Side-chain edits in a minibinder against Peptidase M1

The target is Peptidase M1 from Flavobacteriaceae, possibly a single domain of it.

Target sequence: MTTNQKKIKFYKKKRFKIILIIIGDENLKQTLKTYFNEWAFKHPTPNSIIRCAEKVSDLELEWYLVDFAQTTNTIDYGVKSIEDKTVTLERIGLMPMPIDLTVTYTDGSTEDFYIPLQMMRGEKPTKATQIKDWAWAYPTYTFTTKKSVKNVQIDPKELMADINKENNSK

Starting minibinder sequence: SLSPEEREERRIDRIEELDDLSDGALEIFDMVREYFEPEDIPPEMKEGIRRQKRHVRRLWREQRRLMRQSGVPLPPLEESERRLNR

Backbone model:
Amino acid sequence: MTTNQKKIKFYKKKRFKIILIIIGDENLKQTLKTYFNEWAFKHPTPNSIIRCAEKVSDLELEWYLVDFAQTTNTIDYGVKSIEDKTVTLERIGLMPMPIDLTVTYTDGSTEDFYIPLQMMRGEKPTKATQIKDWAWAYPTYTFTTKKSVKNVQIDPKELMADINKENNSK
Amino acid sequence: SLSPEEREERRIDRIEELDDLSDGALEIFDMVREYFEPEDIPPEMKEGIRRQKRHVRRLWREQRRLMRQSGVPLPPLEESERRLNR
Repeated sequence: MTTNQKKIKFYKKKRFKIILIIIGDENLKQTLKTYFNEWAFKHPTPNSIIRCAEKVSDLELEWYLVDFAQTTNTIDYGVKSIEDKTVTLERIGLMPMPIDLTVTYTDGSTEDFYIPLQMMRGEKPTKATQIKDWAWAYPTYTFTTKKSVKNVQIDPKELMADINKENNSK
Repeated sequence: SLSPEEREERRIDRIEELDDLSDGALEIFDMVREYFEPEDIPPEMKEGIRRQKRHVRRLWREQRRLMRQSGVPLPPLEESERRLNR
């Protein structure tokens, strides 16, 4: 089995959780409704659910289809540093993703953040605090908070299929 | 003008392709069960689900035919139906 075949098998089982991160819950539900009403017999390819998701969400998702099929890239994001109110993240793997994360402040309160992926050319609907998108060209991403940070947890719902969960928090 | 070996390779490739297509459909059915309460599924969506299940059965019939031709053990039909109607 080739390295690309191993990657495909690993991410095949995680495909729907990854789609949920990318487009959000409401868009996923609408995608399923639209798929079964309009697409199931017209476009019976492995990619048809993603094409339906593009139309429903108005997001650019070609990058996901390319990375899944044409590369050996894996998903690996980490918390690089926390310095009072400044958080730095790093993309260690080469497969890009939008990022959900939770910050726990020194006062015990929490805040959820959403970092869009720039190549999506848009954002999923979310209740999280949205901050500036992350461009693929930059291997690190820095943002500031209003309160002193105690802990950062990337992917708190464990949907992203990150290959190294130890670095997802600091 | 395919050799017997090349014909066998194409059969095995098609068996794998059919497995990927059917597994993809089963995963989509799992998403429906996870994200919709049964009473919230619109009638037209239920009809689409039924049509897609018939399509999966057609894929499995072709796959089983090819598996017989290649001497590959056939999964029990009861197991396949259980997976479809989970």

Nothing here is measured in a laboratory: structures and outcomes alike are computed predictions.

The first variant carries F36Y/I49F, and the modelled interface deteriorates. The binder's Phe36, in a loop, lies against Lys29, Leu32 and Lys33 of a target helix, whereas tyrosine only grazes them. In the binder's second helix, Phe49 meets the target's Phe36 just as Ile49 does. The added hydroxyl may suit the nonpolar parts of the leucine and lysines poorly, but either edit could be responsible. The starting design is retained.

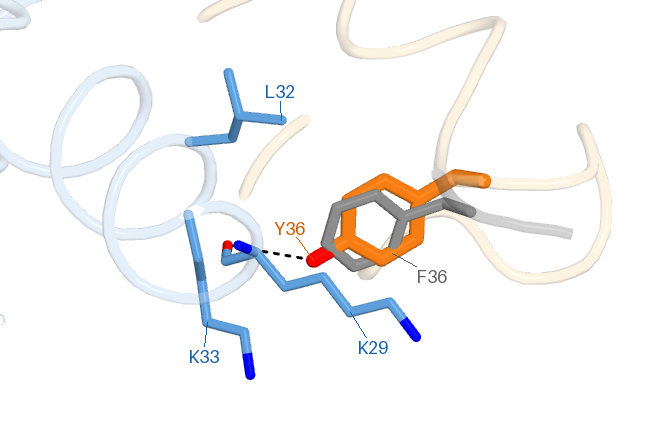
F36Y beside target Lys29, Leu32 and Lys33, with the old side chain gray, the new one orange and target residues blue. In every panel, a dashed line is a polar contact in that particular model; the text follows the consensus of the predictions, so the two can differ.

With E27I/H55L, computed binding goes up. Glu27, in the binder's first helix, forms a salt bridge with the target's Arg15 and touches its Phe16. Isoleucine gives up the bridge and rests against target Lys13, Phe16 and Lys17, plausibly because an aromatic ring flanked by lysine stems offers a largely hydrocarbon surface. Binder position 55 makes only glancing contact with either side chain. The binder's Asp19 and Asp20 also gain salt bridges to target Lys9. Both edits are carried forward, with their separate contributions unresolved.

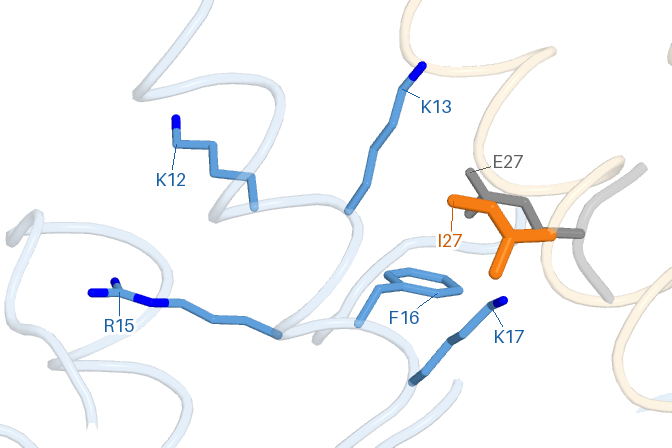
E27I with target Lys13, Arg15, Phe16 and Lys17.

M31L leaves the modelled interaction about as strong as in the best design so far. Met31, in the binder's first helix, reaches the target's Lys17, Leu20 and Leu28. The shorter leucine misses Leu28, while the neighbouring binder Val32 picks up target Leu32. Either hydrophobic side chain seems to serve, and methionine stays.

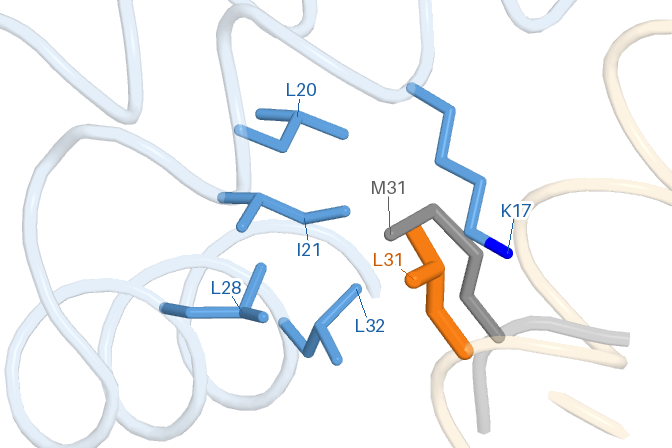
M31L with target Lys17, Leu20, Leu28 and Leu32.

The variant D23E/I28V is inferior by the score. Both positions lie in the binder's first helix. Asp23 forms a salt bridge with target Lys13, but the longer glutamate finds no lasting partner despite its identical charge. Ile28 touches the target's Phe16, Phe36 and Ile49, while the smaller valine touches its Tyr35 and Phe36. The lost charge pair and the altered packing could each contribute, and neither edit is kept.

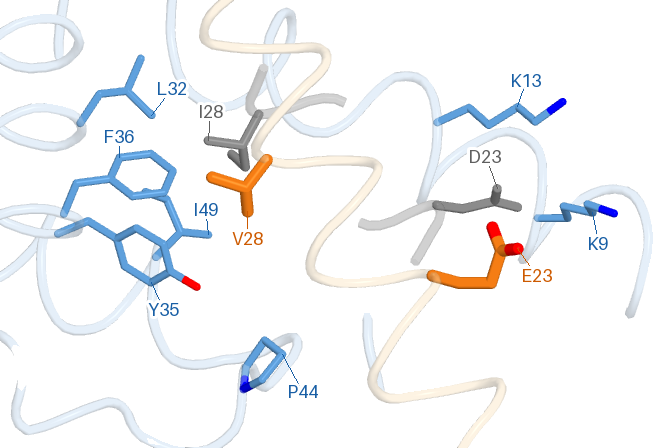
I28V and D23E with target Lys13, Tyr35, Phe36 and Ile49.

E44S makes no appreciable difference to computed binding. In the binder's second helix, Glu44 merely brushes the target's Asn37, and serine forms a hydrogen bond with it. Elsewhere, the salt bridge from binder Asp23 to target Lys13 disappears. The changes may offset one another, or the new bond may add little over bonding to water. Glu44 remains.

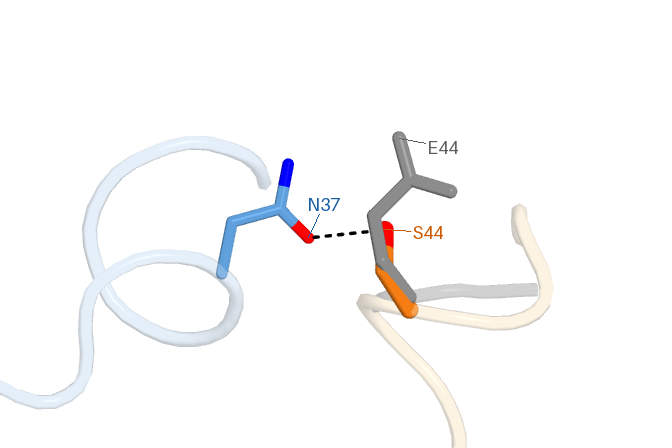
E44S with target Asn37.

After L59F, the modelled interface is essentially as good as before. Leu59, further along the binder's second helix, hardly reaches His43 in a target loop, whereas phenylalanine settles against the adjacent Pro44. Aromatic rings often pair well with proline, but here the binder's Asp19 and Asp20 also lose their bridges to target Lys9, which may cancel any benefit. The edit is not adopted.

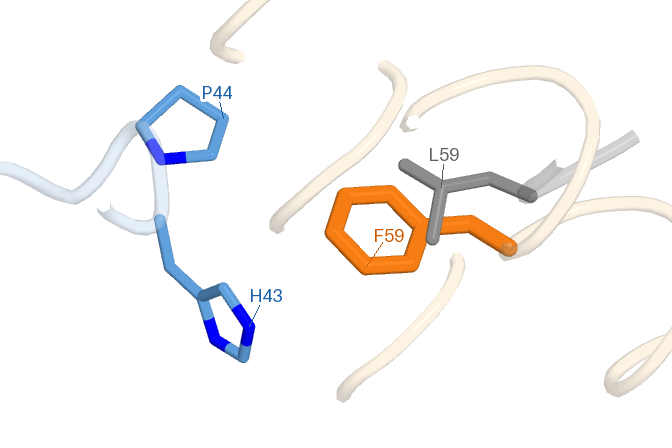
L59F with target His43 and Pro44.

The pair A25P/F36M is predicted to weaken binding. Binder position 25 touches target Pro44 as either alanine or proline, but proline lacks a backbone amide hydrogen and may disturb the first helix. In the binder's loop, Met36 keeps the target's Leu32 and Lys33 but loses Lys29, and binder Met31 loses target Lys17 and Leu20. Helix distortion and the missing ring are both possible causes, so Ala25 and Phe36 stay in the binder.

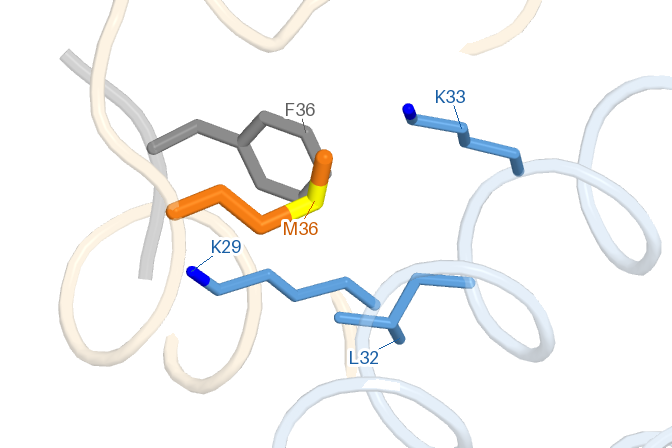
F36M with target Lys29, Leu32 and Lys33.

When I28V is made alone, computed binding goes down. The binder's valine still touches target Phe16 and Phe36 but no longer reaches Ile49. The salt bridge from binder Asp20 to target Lys9 also goes, as does the hydrogen bond from binder Gln52 to the backbone of target Ala40. Isoleucine's extra carbon probably helps fill this hydrophobic site, and its removal could account for the D23E/I28V result without any harm from Glu23. Ile28 is retained.

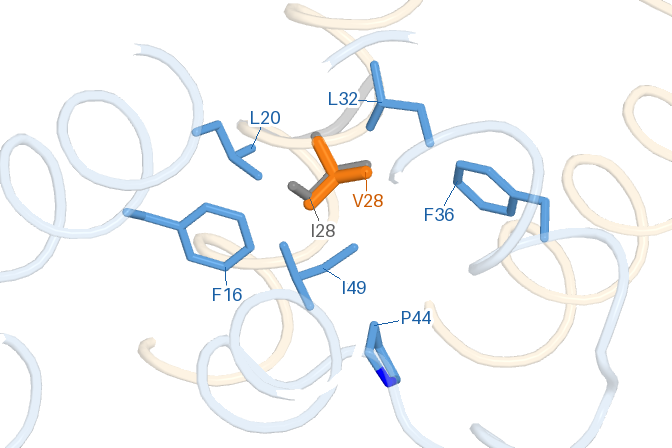
I28V with target Phe16, Phe36 and Ile49.

The next variant, G24Y/Q52M, is superior by the score. Gly24, in the binder's first helix, has no side chain and scarcely meets the target's Phe16 and Pro44. Tyrosine spreads across both and extends to target Pro46 and Phe68, apparently filling a vacant space among rings. In the binder's second helix, Met52 preserves the packing of Gln52 against target Tyr35 and Phe36 but gives up its hydrogen bonds to Tyr35 and the Ala40 backbone. The new ring is the more obvious gain, although this variant cannot separate the edits. Both enter the best design so far.

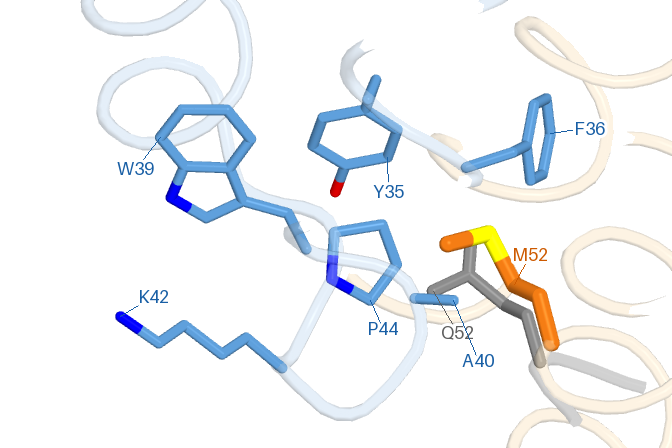
Q52M with target Tyr35, Phe36 and Ala40.

Y24E makes the modelled interaction weaker. Of the target residues that the binder's tyrosine covers, glutamate keeps only Pro46, and binder Leu21 and Ala25 lose their contacts with target His43 and Pro44. A carboxylate is presumably a poor substitute for a broad ring among phenylalanines and prolines. This single edit shows that the side chain at position 24 matters to the prediction, and tyrosine stays.

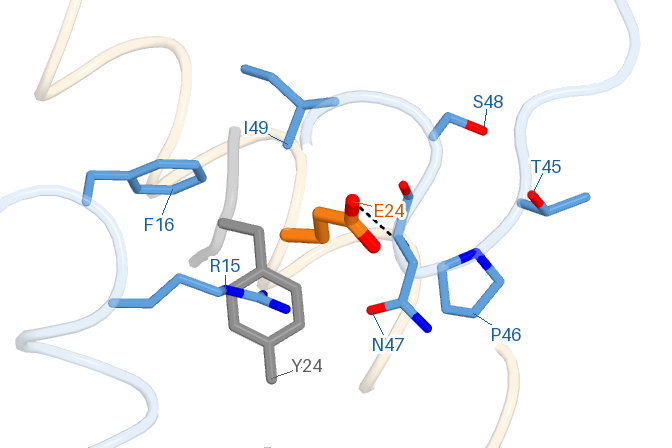
Y24E with target Arg15, Phe16 and Pro46.

With P42L/I49L, the modelled interface deteriorates. Pro42, in the binder's loop, rests against target Lys33, while leucine makes no persistent contact. Binder Leu49 still meets the target's Phe36, but binder Phe29 loses that same ring. New contacts from the binder's Met52 and Leu55 to target Trp39 do not rescue the variant. Losing proline's rigidity or changing the branching at position 49 might shift the helices, and both edits are dropped.

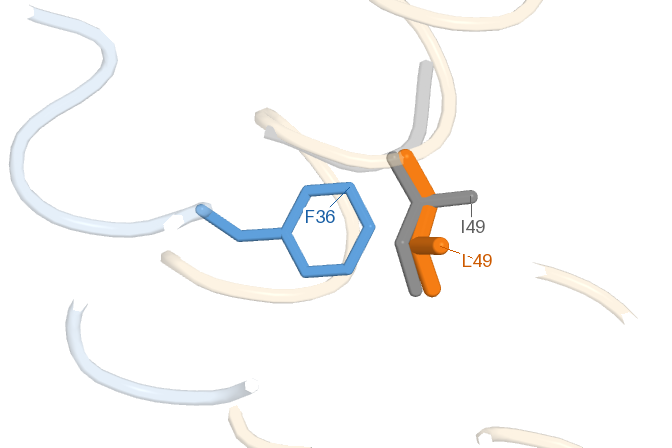
I49L with target Phe36.

Computed binding also goes down with Y24G/E37D. Returning binder position 24 to glycine leaves only a faint touch on target Phe16, and the binder's Leu21 and Leu55 both lose target His43. Loop position 37 of the binder does not engage the target consistently as either acid. The missing ring is therefore the likelier cause, in agreement with Y24E, and the best design so far is unchanged.

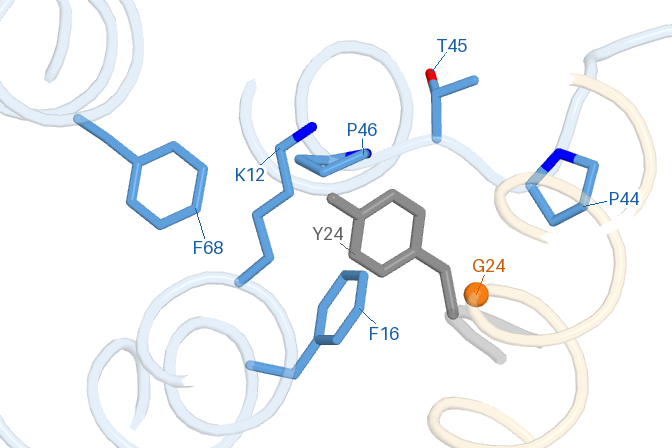
Y24G with target Phe16, Pro44, Pro46 and Phe68.

D20E is predicted neither to strengthen nor to weaken binding. Asp20, in the binder's first helix, pairs with target Lys9, and the longer glutamate pairs with Lys12 instead. With several flexible lysines along this target helix, an acid of either length can apparently find a partner. Aspartate is kept.

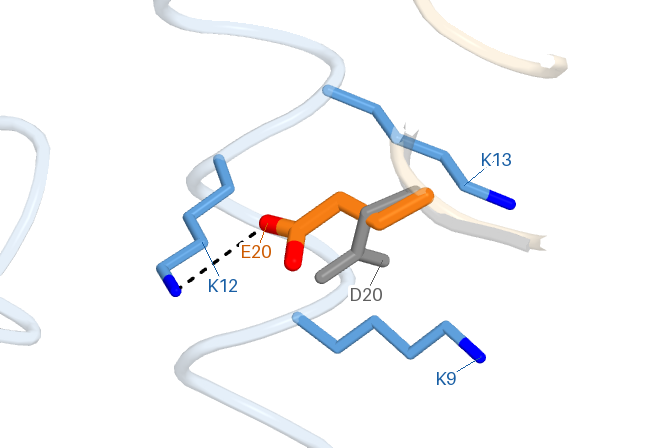
D20E with target Lys9, Lys12 and Lys13.

For I27E/D30E, the modelled interaction gets weaker. The binder's restored Glu27 regains its salt bridge to target Arg15 and still touches Phe16, but loses Lys13 and Lys17. Binder Tyr24 gains contacts with target Arg15 and Thr45, while binder Asp19 and Asp20 lose their bridges to Lys9. Binder position 30 has no stable partner before or after. Together with E27I/H55L, this suggests that hydrophobic packing at position 27 is worth more than the Arg15 bridge, though neither variant changes that position alone. Ile27 and Asp30 remain.

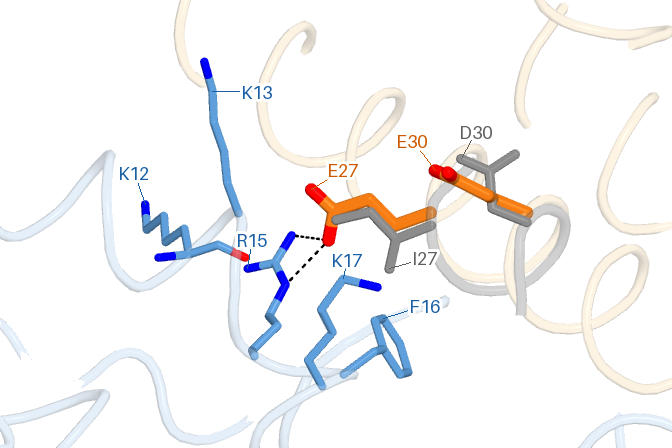
I27E and D30E with target Lys13, Arg15, Phe16 and Lys17.

Y35K is predicted to strengthen binding. Tyr35, at the end of the binder's first helix, lies against target Leu28. Lysine keeps that contact, adds target Asp25 and Lys29, and forms a salt bridge with Asp25. Its hydrocarbon stem seems to replace the ring's packing while its charged tip reaches an acid on this otherwise lysine-rich surface. Meanwhile, binder Tyr24 exchanges target Phe68 for Lys13, and binder Val32 and Met52 gain target Leu32 and Pro44, respectively. The edit is kept.

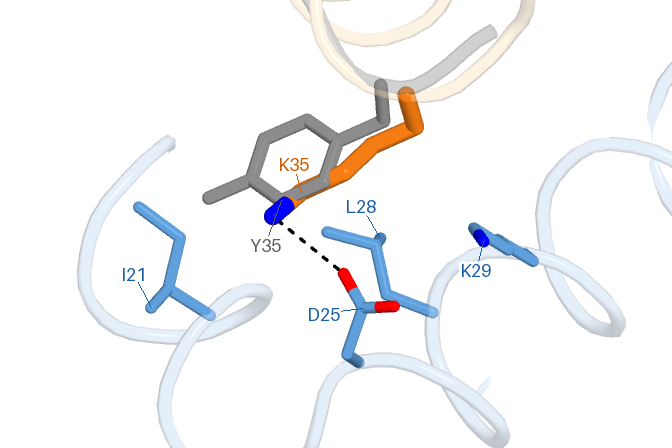
Y35K with target Asp25, Leu28 and Lys29.

The best design overall combines G24Y/E27I/Y35K/Q52M/H55L. Its interface is confidently predicted and is far superior to the starting one by the score.

Final minibinder sequence: SLSPEEREERRIDRIEELDDLSDYALIIFDMVREKFEPEDIPPEMKEGIRRMKRLVRRLWREQRRLMRQSGVPLPPLEESERRLNR

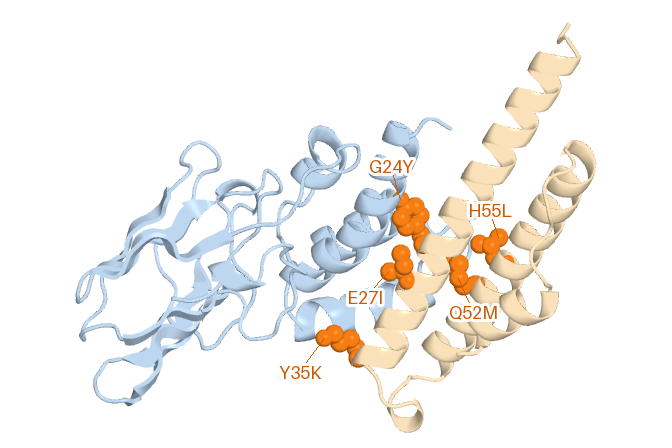
The whole final complex, with the target pale blue, the binder pale orange and the side chains that differ from the start as orange spheres.

Against this target, the predictions favor a hydrophobic centre with matched charges at its edges. The binder's first helix carries most of the interface. It calls for a broad ring such as tyrosine at position 24, against target Phe16, Pro44 and Pro46, and for isoleucine at 28, reaching target Phe16, Phe36 and Ile49. A hydrophobic side chain appears preferable at binder position 27, and methionine or leucine serves at 31. The binder's Phe29, Val32, Met45, Ile49 and Met52 gather around the target's Phe36, while its own Phe36 covers target Lys29, Leu32 and Lys33.

At one edge, the favored design sets acids at binder positions 19, 20 and 23 against target Lys9 and Lys13, with either acid acceptable at 20. At the other, lysine at binder position 35 pairs with target Asp25.

The predictions argue against shrinking binder Ile28 or putting glycine or glutamate at position 24. They also suggest caution in replacing the binder's Ala25, Phe36, Pro42 and Ile49, although those edits fare worse only in pairs and cannot be blamed individually. An extra contact from binder position 44 or 59 brings no predicted gain, so each new contact is best weighed against those lost elsewhere.